# Side-chain changes in a nanobody against elongation factor 1-beta

The target is elongation factor 1-beta from Methanococcus maripaludis.

Target sequence: MATVIAKVKVMPTSPEVDKESLKATLKELVENNDAKCRGVSDEPLAFGLYTVFVMVEMEEKEGGMDPIEEAMNALENVESAEVVELSLV

Starting nanobody, numbered sequentially along the chain: QVQLQESGGGLVQAGDSLRLSCTTSGSTLGFARMGWFRQAPGEEREFGASISRSGRTNYADSVKGRFTISRDNAKNTVYLQMNSLKAEDTAVYYCAASNLLDGFTLDTVNYWGQGTQVTVSS

The predicted pose of the binder on its target:
Amino acid sequence: MATVIAKVKVMPTSPEVDKESLKATLKELVENNDAKCRGVSDEPLAFGLYTVFVMVEMEEKEGGMDPIEEAMNALENVESAEVVELSLV
Amino acid sequence: QVQLQESGGGLVQAGDSLRLSCTTSGSTLGFARMGWFRQAPGEEREFGASISRSGRTNYADSVKGRFTISRDNAKNTVYLQMNSLKAEDTAVYYCAASNLLDGFTLDTVNYWGQGTQVTVSS
Repeated sequence: MATVIAKVKVMPTSPEVDKESLKATLKELVENNDAKCRGVSDEPLAFGLYTVFVMVEMEEKEGGMDPIEEAMNALENVESAEVVELSLV
Repeated sequence: QVQLQESGGGLVQAGDSLRLSCTTSGSTLGFARMGWFRQAPGEEREFGASISRSGRTNYADSVKGRFTISRDNAKNTVYLQMNSLKAEDTAVYYCAASNLLDGFTLDTVNYWGQGTQVTVSS
């Protein structure tokens, strides 16, 4: 089985969303969906808004990143979550 | 191994419609973006349309308003609905898939289909 690394770009709903709380929530979400969180980082964007990047490691399987992506987009404090890169390692 | 299989090409009259399909096999992961390029005889392969995993679409100016890209995740299939076809749309249409969301270009596409011929007669 090939190991897959997915980079997910997550946008919070507002600058007031607590960065560390969101990062912890995203890590738990990944780990509760049959994957490993390789890291969570953030970058400033503009006007106090920030972007979170989540590095997801999982075995290649049917459905792939779909369940994780859907779960992230369903979070209250997430404006969008989108896979921006996929790699087989 | 990943394979992209196009279908639905053929010979049609100007003004007609045609629907292309691209089915993915050999991958359970999916891609960050899929789409279509086309290549007319003697020309470089050019971007036509793309769709992201989230359903966001992008179109070349030459096909906007006439072509619609869509996807069916249950069938691992991406469609290109081509309406109001013109002779200028005659080309080999290639399905393309990328592991990167941004920069859907010849340099960033990771997988190509074999191509399907679309011929529009006047």

Every structure and outcome here is a prediction, and none comes from measurement.

## Variant 1: Arg53 to His

With Arg53 changed to His in CDR2, the nanobody is less likely to bind, by the model. Neither version can be placed reliably on the target, so contacts cannot explain the difference. The starting sequence remains the working design.

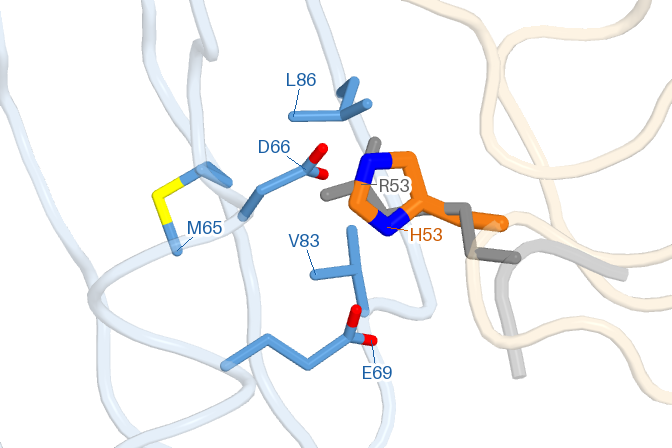
Nanobody Arg53 to His, with the old side chain gray, the new one orange, and target Met65, Asp66, Glu69, Val83 and Leu86 blue. The close-ups each come from a single predicted structure, whose polar contacts are dashed; some don't hold up in repeat predictions, and the text doesn't count them.

## Variant 2: Ser27 to Thr and Ala32 to Pro

Changing Ser27 to Thr and Ala32 to Pro, both in CDR1, improves predicted binding. A credible complex now emerges: Thr27 hydrogen-bonds to target Glu60 in a loop, and Pro32 rests against target Glu85 and Leu86 in a strand. Neither change can be credited alone, and both enter the working design.

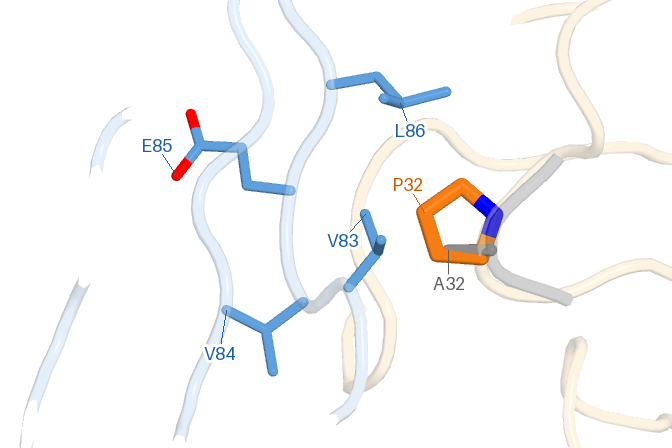
Ala32 to Pro, with target Val83, Val84, Glu85 and Leu86.

## Variant 3: Asn99 to Gln

Asn99 to Gln in CDR3 leaves predicted binding essentially unchanged. Both residues lie against target Leu86 and share a backbone hydrogen bond with it, which needs no particular side chain. Nanobody Leu29 gains contact with that leucine, without evident benefit. Asn99 stays.

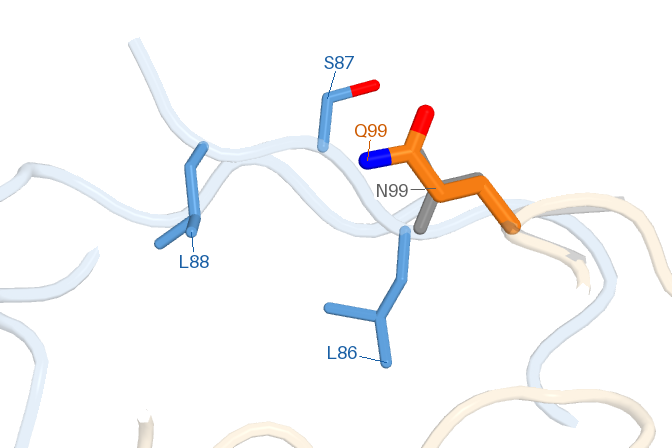
Asn99 to Gln, with target Leu86, Ser87 and Leu88.

## Variant 4: Leu100 to Phe

Leu100 to Phe in CDR3 is expected neither to help nor to hurt. The aromatic ring leans on target Glu85 as the leucine does and finds no new partner, so Leu100 is retained.

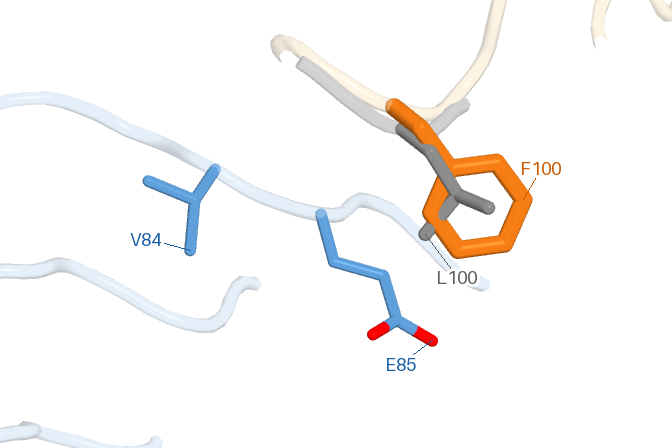
Leu100 to Phe, beside target Val84 and Glu85.

## Variant 5: Asp107 to Gly

After Asp107 to Gly in CDR3, the nanobody is about as likely to bind, by the model. Neither residue makes lasting contact with the target, which probably explains the indifference. Asp107 stays.

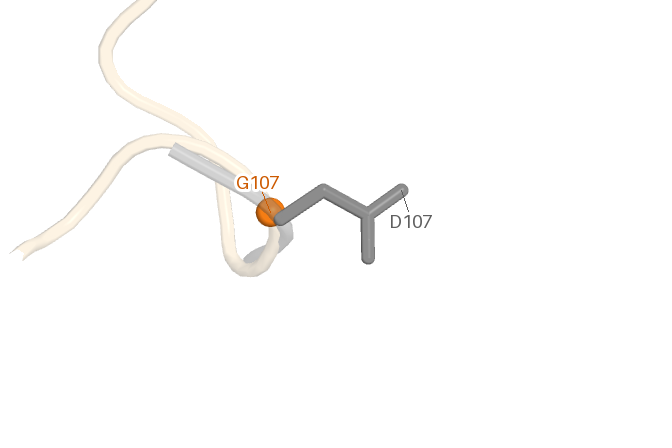
Asp107 to Gly, with no target residue near enough to draw.

## Variant 6: Ser54 to Gln

Ser54 to Gln in CDR2 is predicted to stabilize the complex. Serine only grazes target Glu82, whereas glutamine lies against it and hydrogen-bonds to the backbone of target Ala81. The extra length apparently brings a polar group within reach of the strand. Nanobody Leu29 also gains contact with target Leu86. Gln54 is carried forward.

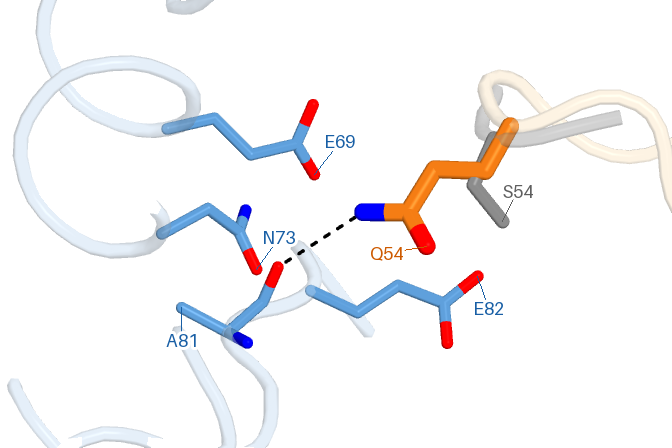
Ser54 to Gln, with target Glu69, Asn73, Ala81 and Glu82.

## Variant 7: Asn99 to Leu

Asn99 to Leu is expected to help, and it joins the working design. The backbone hydrogen bond and packing with target Leu86 both persist. Since the partner is the same, the gain may come from setting a nonpolar side chain, in place of an amide, against that leucine.

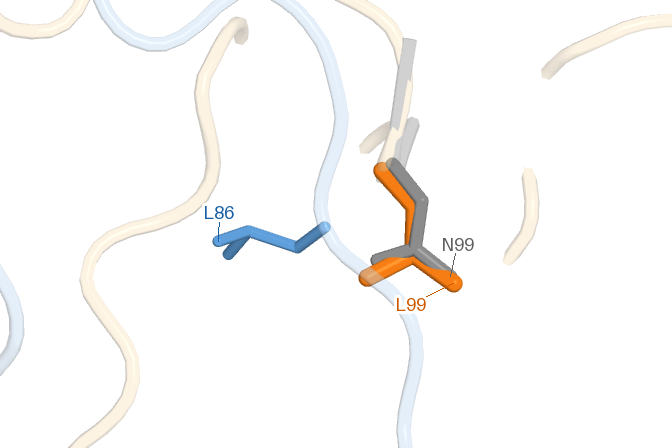
Asn99 to Leu, beside target Leu86.

## Variant 8: Gln54 to Ser

Predicted binding is greatly reduced by changing Gln54 to Ser. Glutamine here touches target Glu69 and Glu82 and bonds to the Ala81 backbone, while serine keeps only a glancing contact with Glu82. This supports the idea that reach matters, and Gln54 stays.

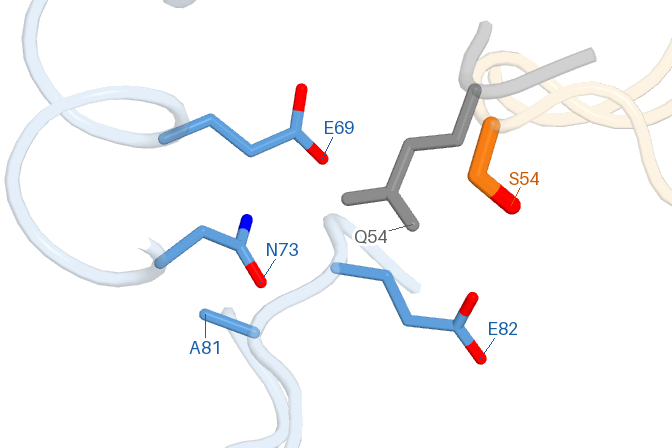
Gln54 to Ser, with target Glu69, Asn73, Ala81 and Glu82.

## Variant 9: Phe31 to Pro

Phe31 to Pro in CDR1 is predicted to destabilize the complex. Either residue merely brushes target Leu86, but nanobody Leu29 trades its contact with target Leu88 for Gly64 and Met65. A second proline beside Pro32 may reshape the loop and redirect Leu29. Phe31 is retained.

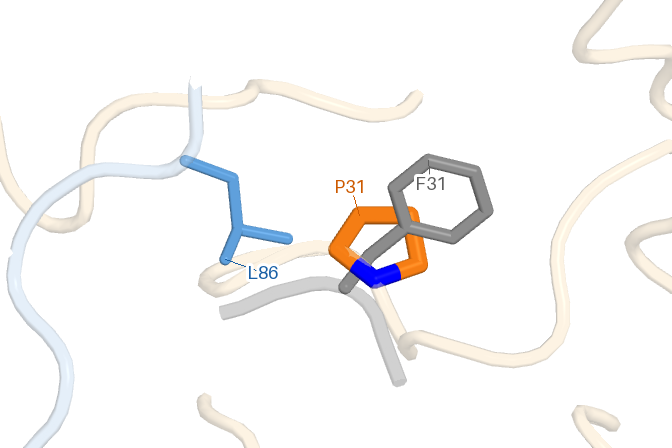
Phe31 to Pro, near target Leu86.

## Variant 10: Thr27 to Asp

Changing Thr27 to Asp is expected to hurt. Threonine's hydrogen bond to target Glu60 gives way to a contact between two negative side chains, which probably repel. Nanobody Thr28 also loses its bond to the target Lys61 backbone and its contact with Glu62, while nanobody Leu29 leaves target Val4. Thr27 stays.

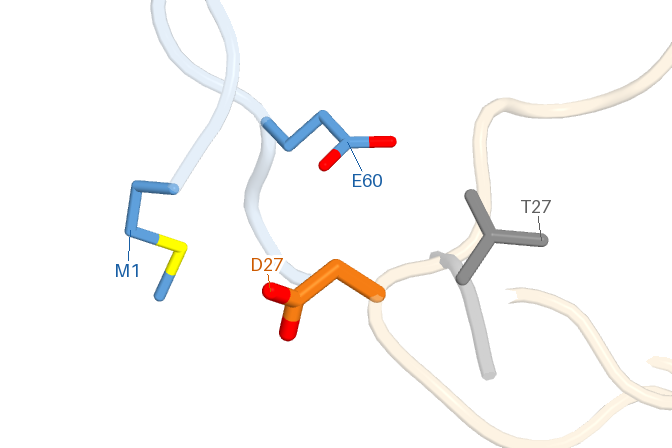
Thr27 to Asp, with target Met1 and Glu60.

## Variant 11: Leu99 to Ile

Leu99 to Ile reduces predicted binding. Both isomers touch target Leu86 and keep the backbone bond, so the contacts offer no explanation. Isoleucine branches closer to the backbone and may fit less comfortably. Leu99 remains.

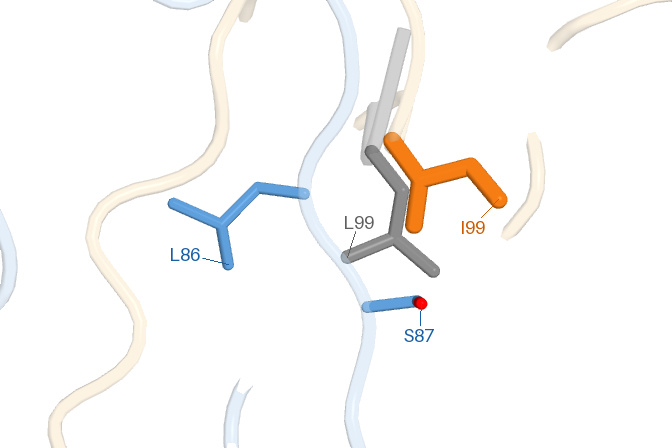
Leu99 to Ile, with target Leu86 and Ser87.

## Variant 12: Leu29 to Lys

With Leu29 changed to Lys in CDR1, the nanobody is far less likely to bind, by the model. Leucine nestles among target Val4, Leu86 and Leu88, whereas the lysine variant has no dependable placement. This hydrophobic patch probably cannot accommodate a charge. The working design keeps Leu29.

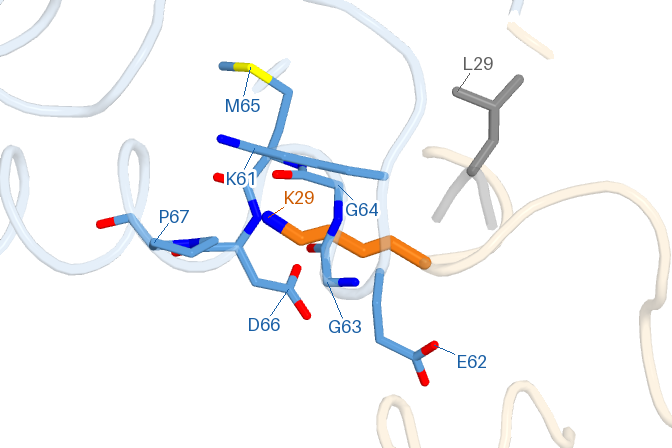
Leu29 to Lys, overlaid on the working design's pose, with target residues Lys61 through Pro67.

## Variant 13: Leu100 to Met

Leu100 to Met makes no appreciable difference to predicted binding. Methionine rests on target Glu85 like leucine and phenylalanine, suggesting that this site accepts several large nonpolar shapes. Leu100 stays.

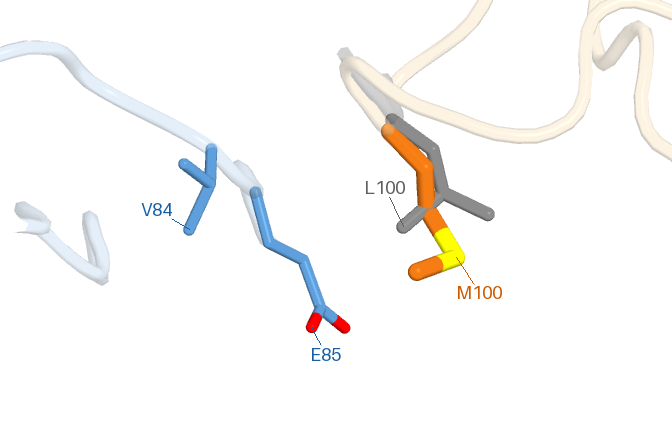
Leu100 to Met, beside target Val84 and Glu85.

## Variant 14: Thr28 to Ile and Arg56 to Glu

Together, Thr28 to Ile in CDR1 and Arg56 to Glu in CDR2 are predicted to destabilize the complex severely. Thr28 grips the target loop from Glu60 to Glu62, and Arg56 forms a salt bridge with target Glu82; neither replacement holds a steady contact. The nanobody shifts, separating its Thr27 from target Glu60 and its Leu29 from target Val4 and Leu86. The lost hydroxyl, the reversed charge or both could be responsible. Neither change is kept.

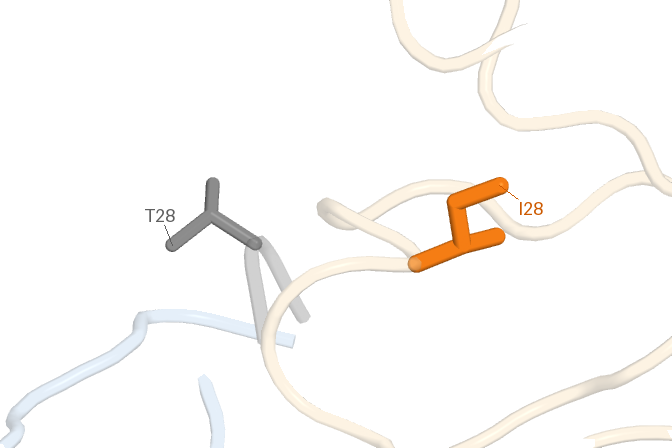
Thr28 to Ile, with the old nanobody overlaid on the new pose and no target residue near enough to draw.

## Variant 15: Arg53 to His

In the present working design, Arg53 to His improves predicted binding and is adopted. Arginine touches target Met65 and forms salt bridges with the target's helical Asp66 and Glu69, while histidine simply hydrogen-bonds to Asp66. These contacts do not explain the gain. The same change is expected to hurt in the starting sequence, so its effect appears to depend on the rest of the nanobody.

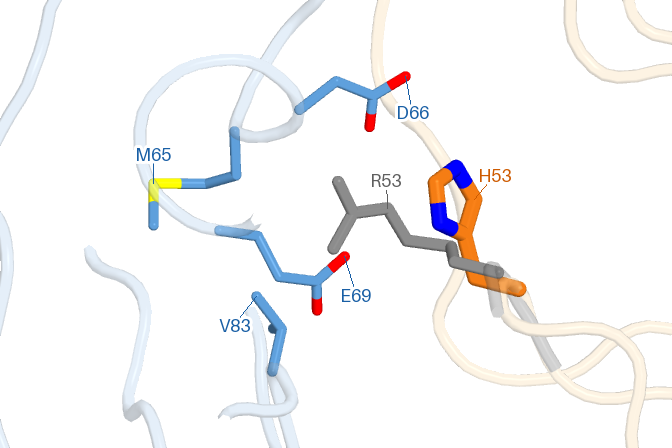
Arg53 to His, with target Met65, Asp66, Glu69 and Val83.

## Variant 16: Thr28 to Asp

Thr28 to Asp is expected to hurt badly. The backbone bond to target Glu60 and contacts with Lys61 and Glu62 survive, but a hydrogen bond moves from the target backbone at Lys61 to that at Glu62. A carboxylate probably suits this acidic loop much less than a neutral hydroxyl does. Thr28 stays.

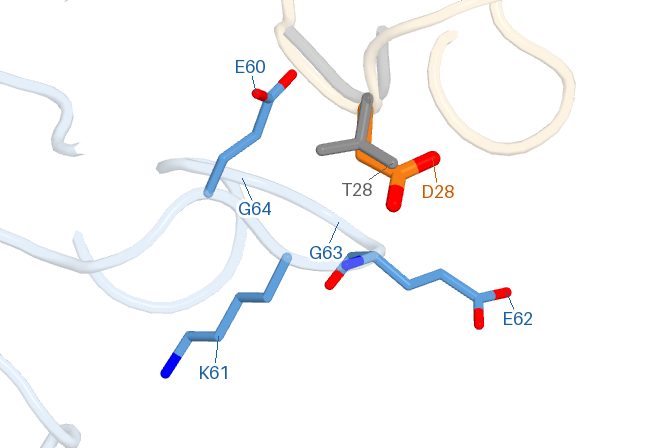
Thr28 to Asp, with target residues Glu60 through Gly64.

## Variant 17: His53 to Tyr and Leu101 to Arg

Combining His53 to Tyr in CDR2 with Leu101 to Arg in CDR3 reduces predicted binding. Tyrosine keeps a hydrogen bond to target Asp66 and adds packing there. Arginine preserves leucine's contacts with target Glu82 and Val84, including the backbone bond to Val84, and gains a salt bridge to Glu82. However, it approaches the target's positive Lys9, and nanobody Gln54 loses its bond to target Ala81. These costs may outweigh the gains, though neither change can be blamed alone. Both are dropped.

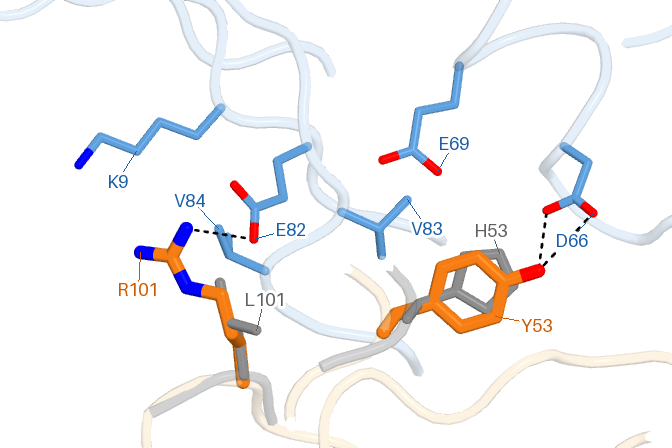
Leu101 to Arg and His53 to Tyr, with target Lys9, Asp66, Glu69, Glu82, Val83 and Val84.

## Variant 18: Gln54 to Ser

Gln54 to Ser, now beside His53, makes the nanobody less likely to bind, by the model. Serine hydrogen-bonds to target Glu82, but this seems not to replace glutamine's packing there and its bond to the target Ala81 backbone. The new bond may explain why the penalty is milder than in variant 8. Gln54 stays.

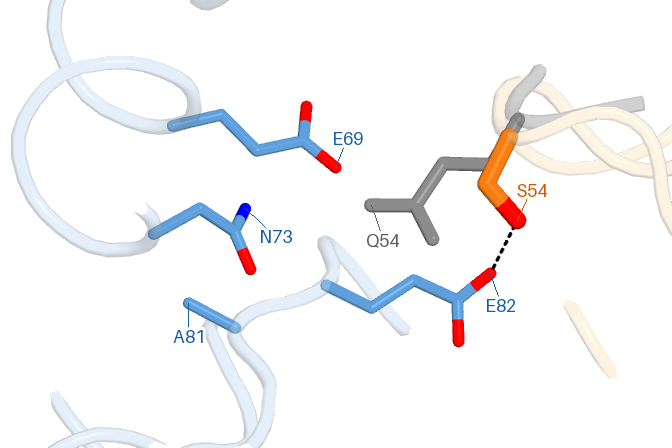
Gln54 to Ser, with target Glu69, Asn73, Ala81 and Glu82.

## The resulting design and what the target wants

The best design is variant 15, carrying Ser27 to Thr, Ala32 to Pro, Arg53 to His, Ser54 to Gln and Asn99 to Leu. By the model, it is far more likely to bind than the starting nanobody, and its interface is confidently predicted.

Final sequence: QVQLQESGGGLVQAGDSLRLSCTTSGTTLGFPRMGWFRQAPGEEREFGASISHQGRTNYADSVKGRFTISRDNAKNTVYLQMNSLKAEDTAVYYCAASLLLDGFTLDTVNYWGQGTQVTVSS

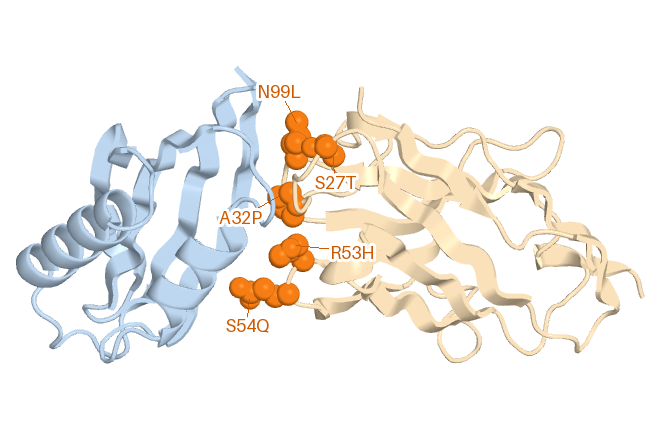
The final complex, with the target pale blue, the nanobody pale orange and side chains that differ from the start as orange spheres.

The predictions favor a binder that follows the target strand from Ala81 to Leu88. Nanobody Leu99 and Leu101 pair backbone to backbone with target Leu86 and Val84, and leucine is the best residue tried at 99. Nanobody Leu29 covers the hydrophobic patch of target Val4, Leu86 and Leu88, with nanobody Pro32 alongside. Position 100 tolerates leucine, phenylalanine or methionine.

Around this core, the predictions favor neutral hydrogen-bonding side chains: threonines at 27 and 28 for the target's acidic loop, glutamine at 54 to reach the target Ala81 backbone and, with the other changes present, histidine at 53 for target Asp66. They disfavor aspartate at 27 or 28, lysine at 29, proline at 31 and a short serine at 54. Although much of this target surface is acidic, more salt bridges do not necessarily improve predicted binding.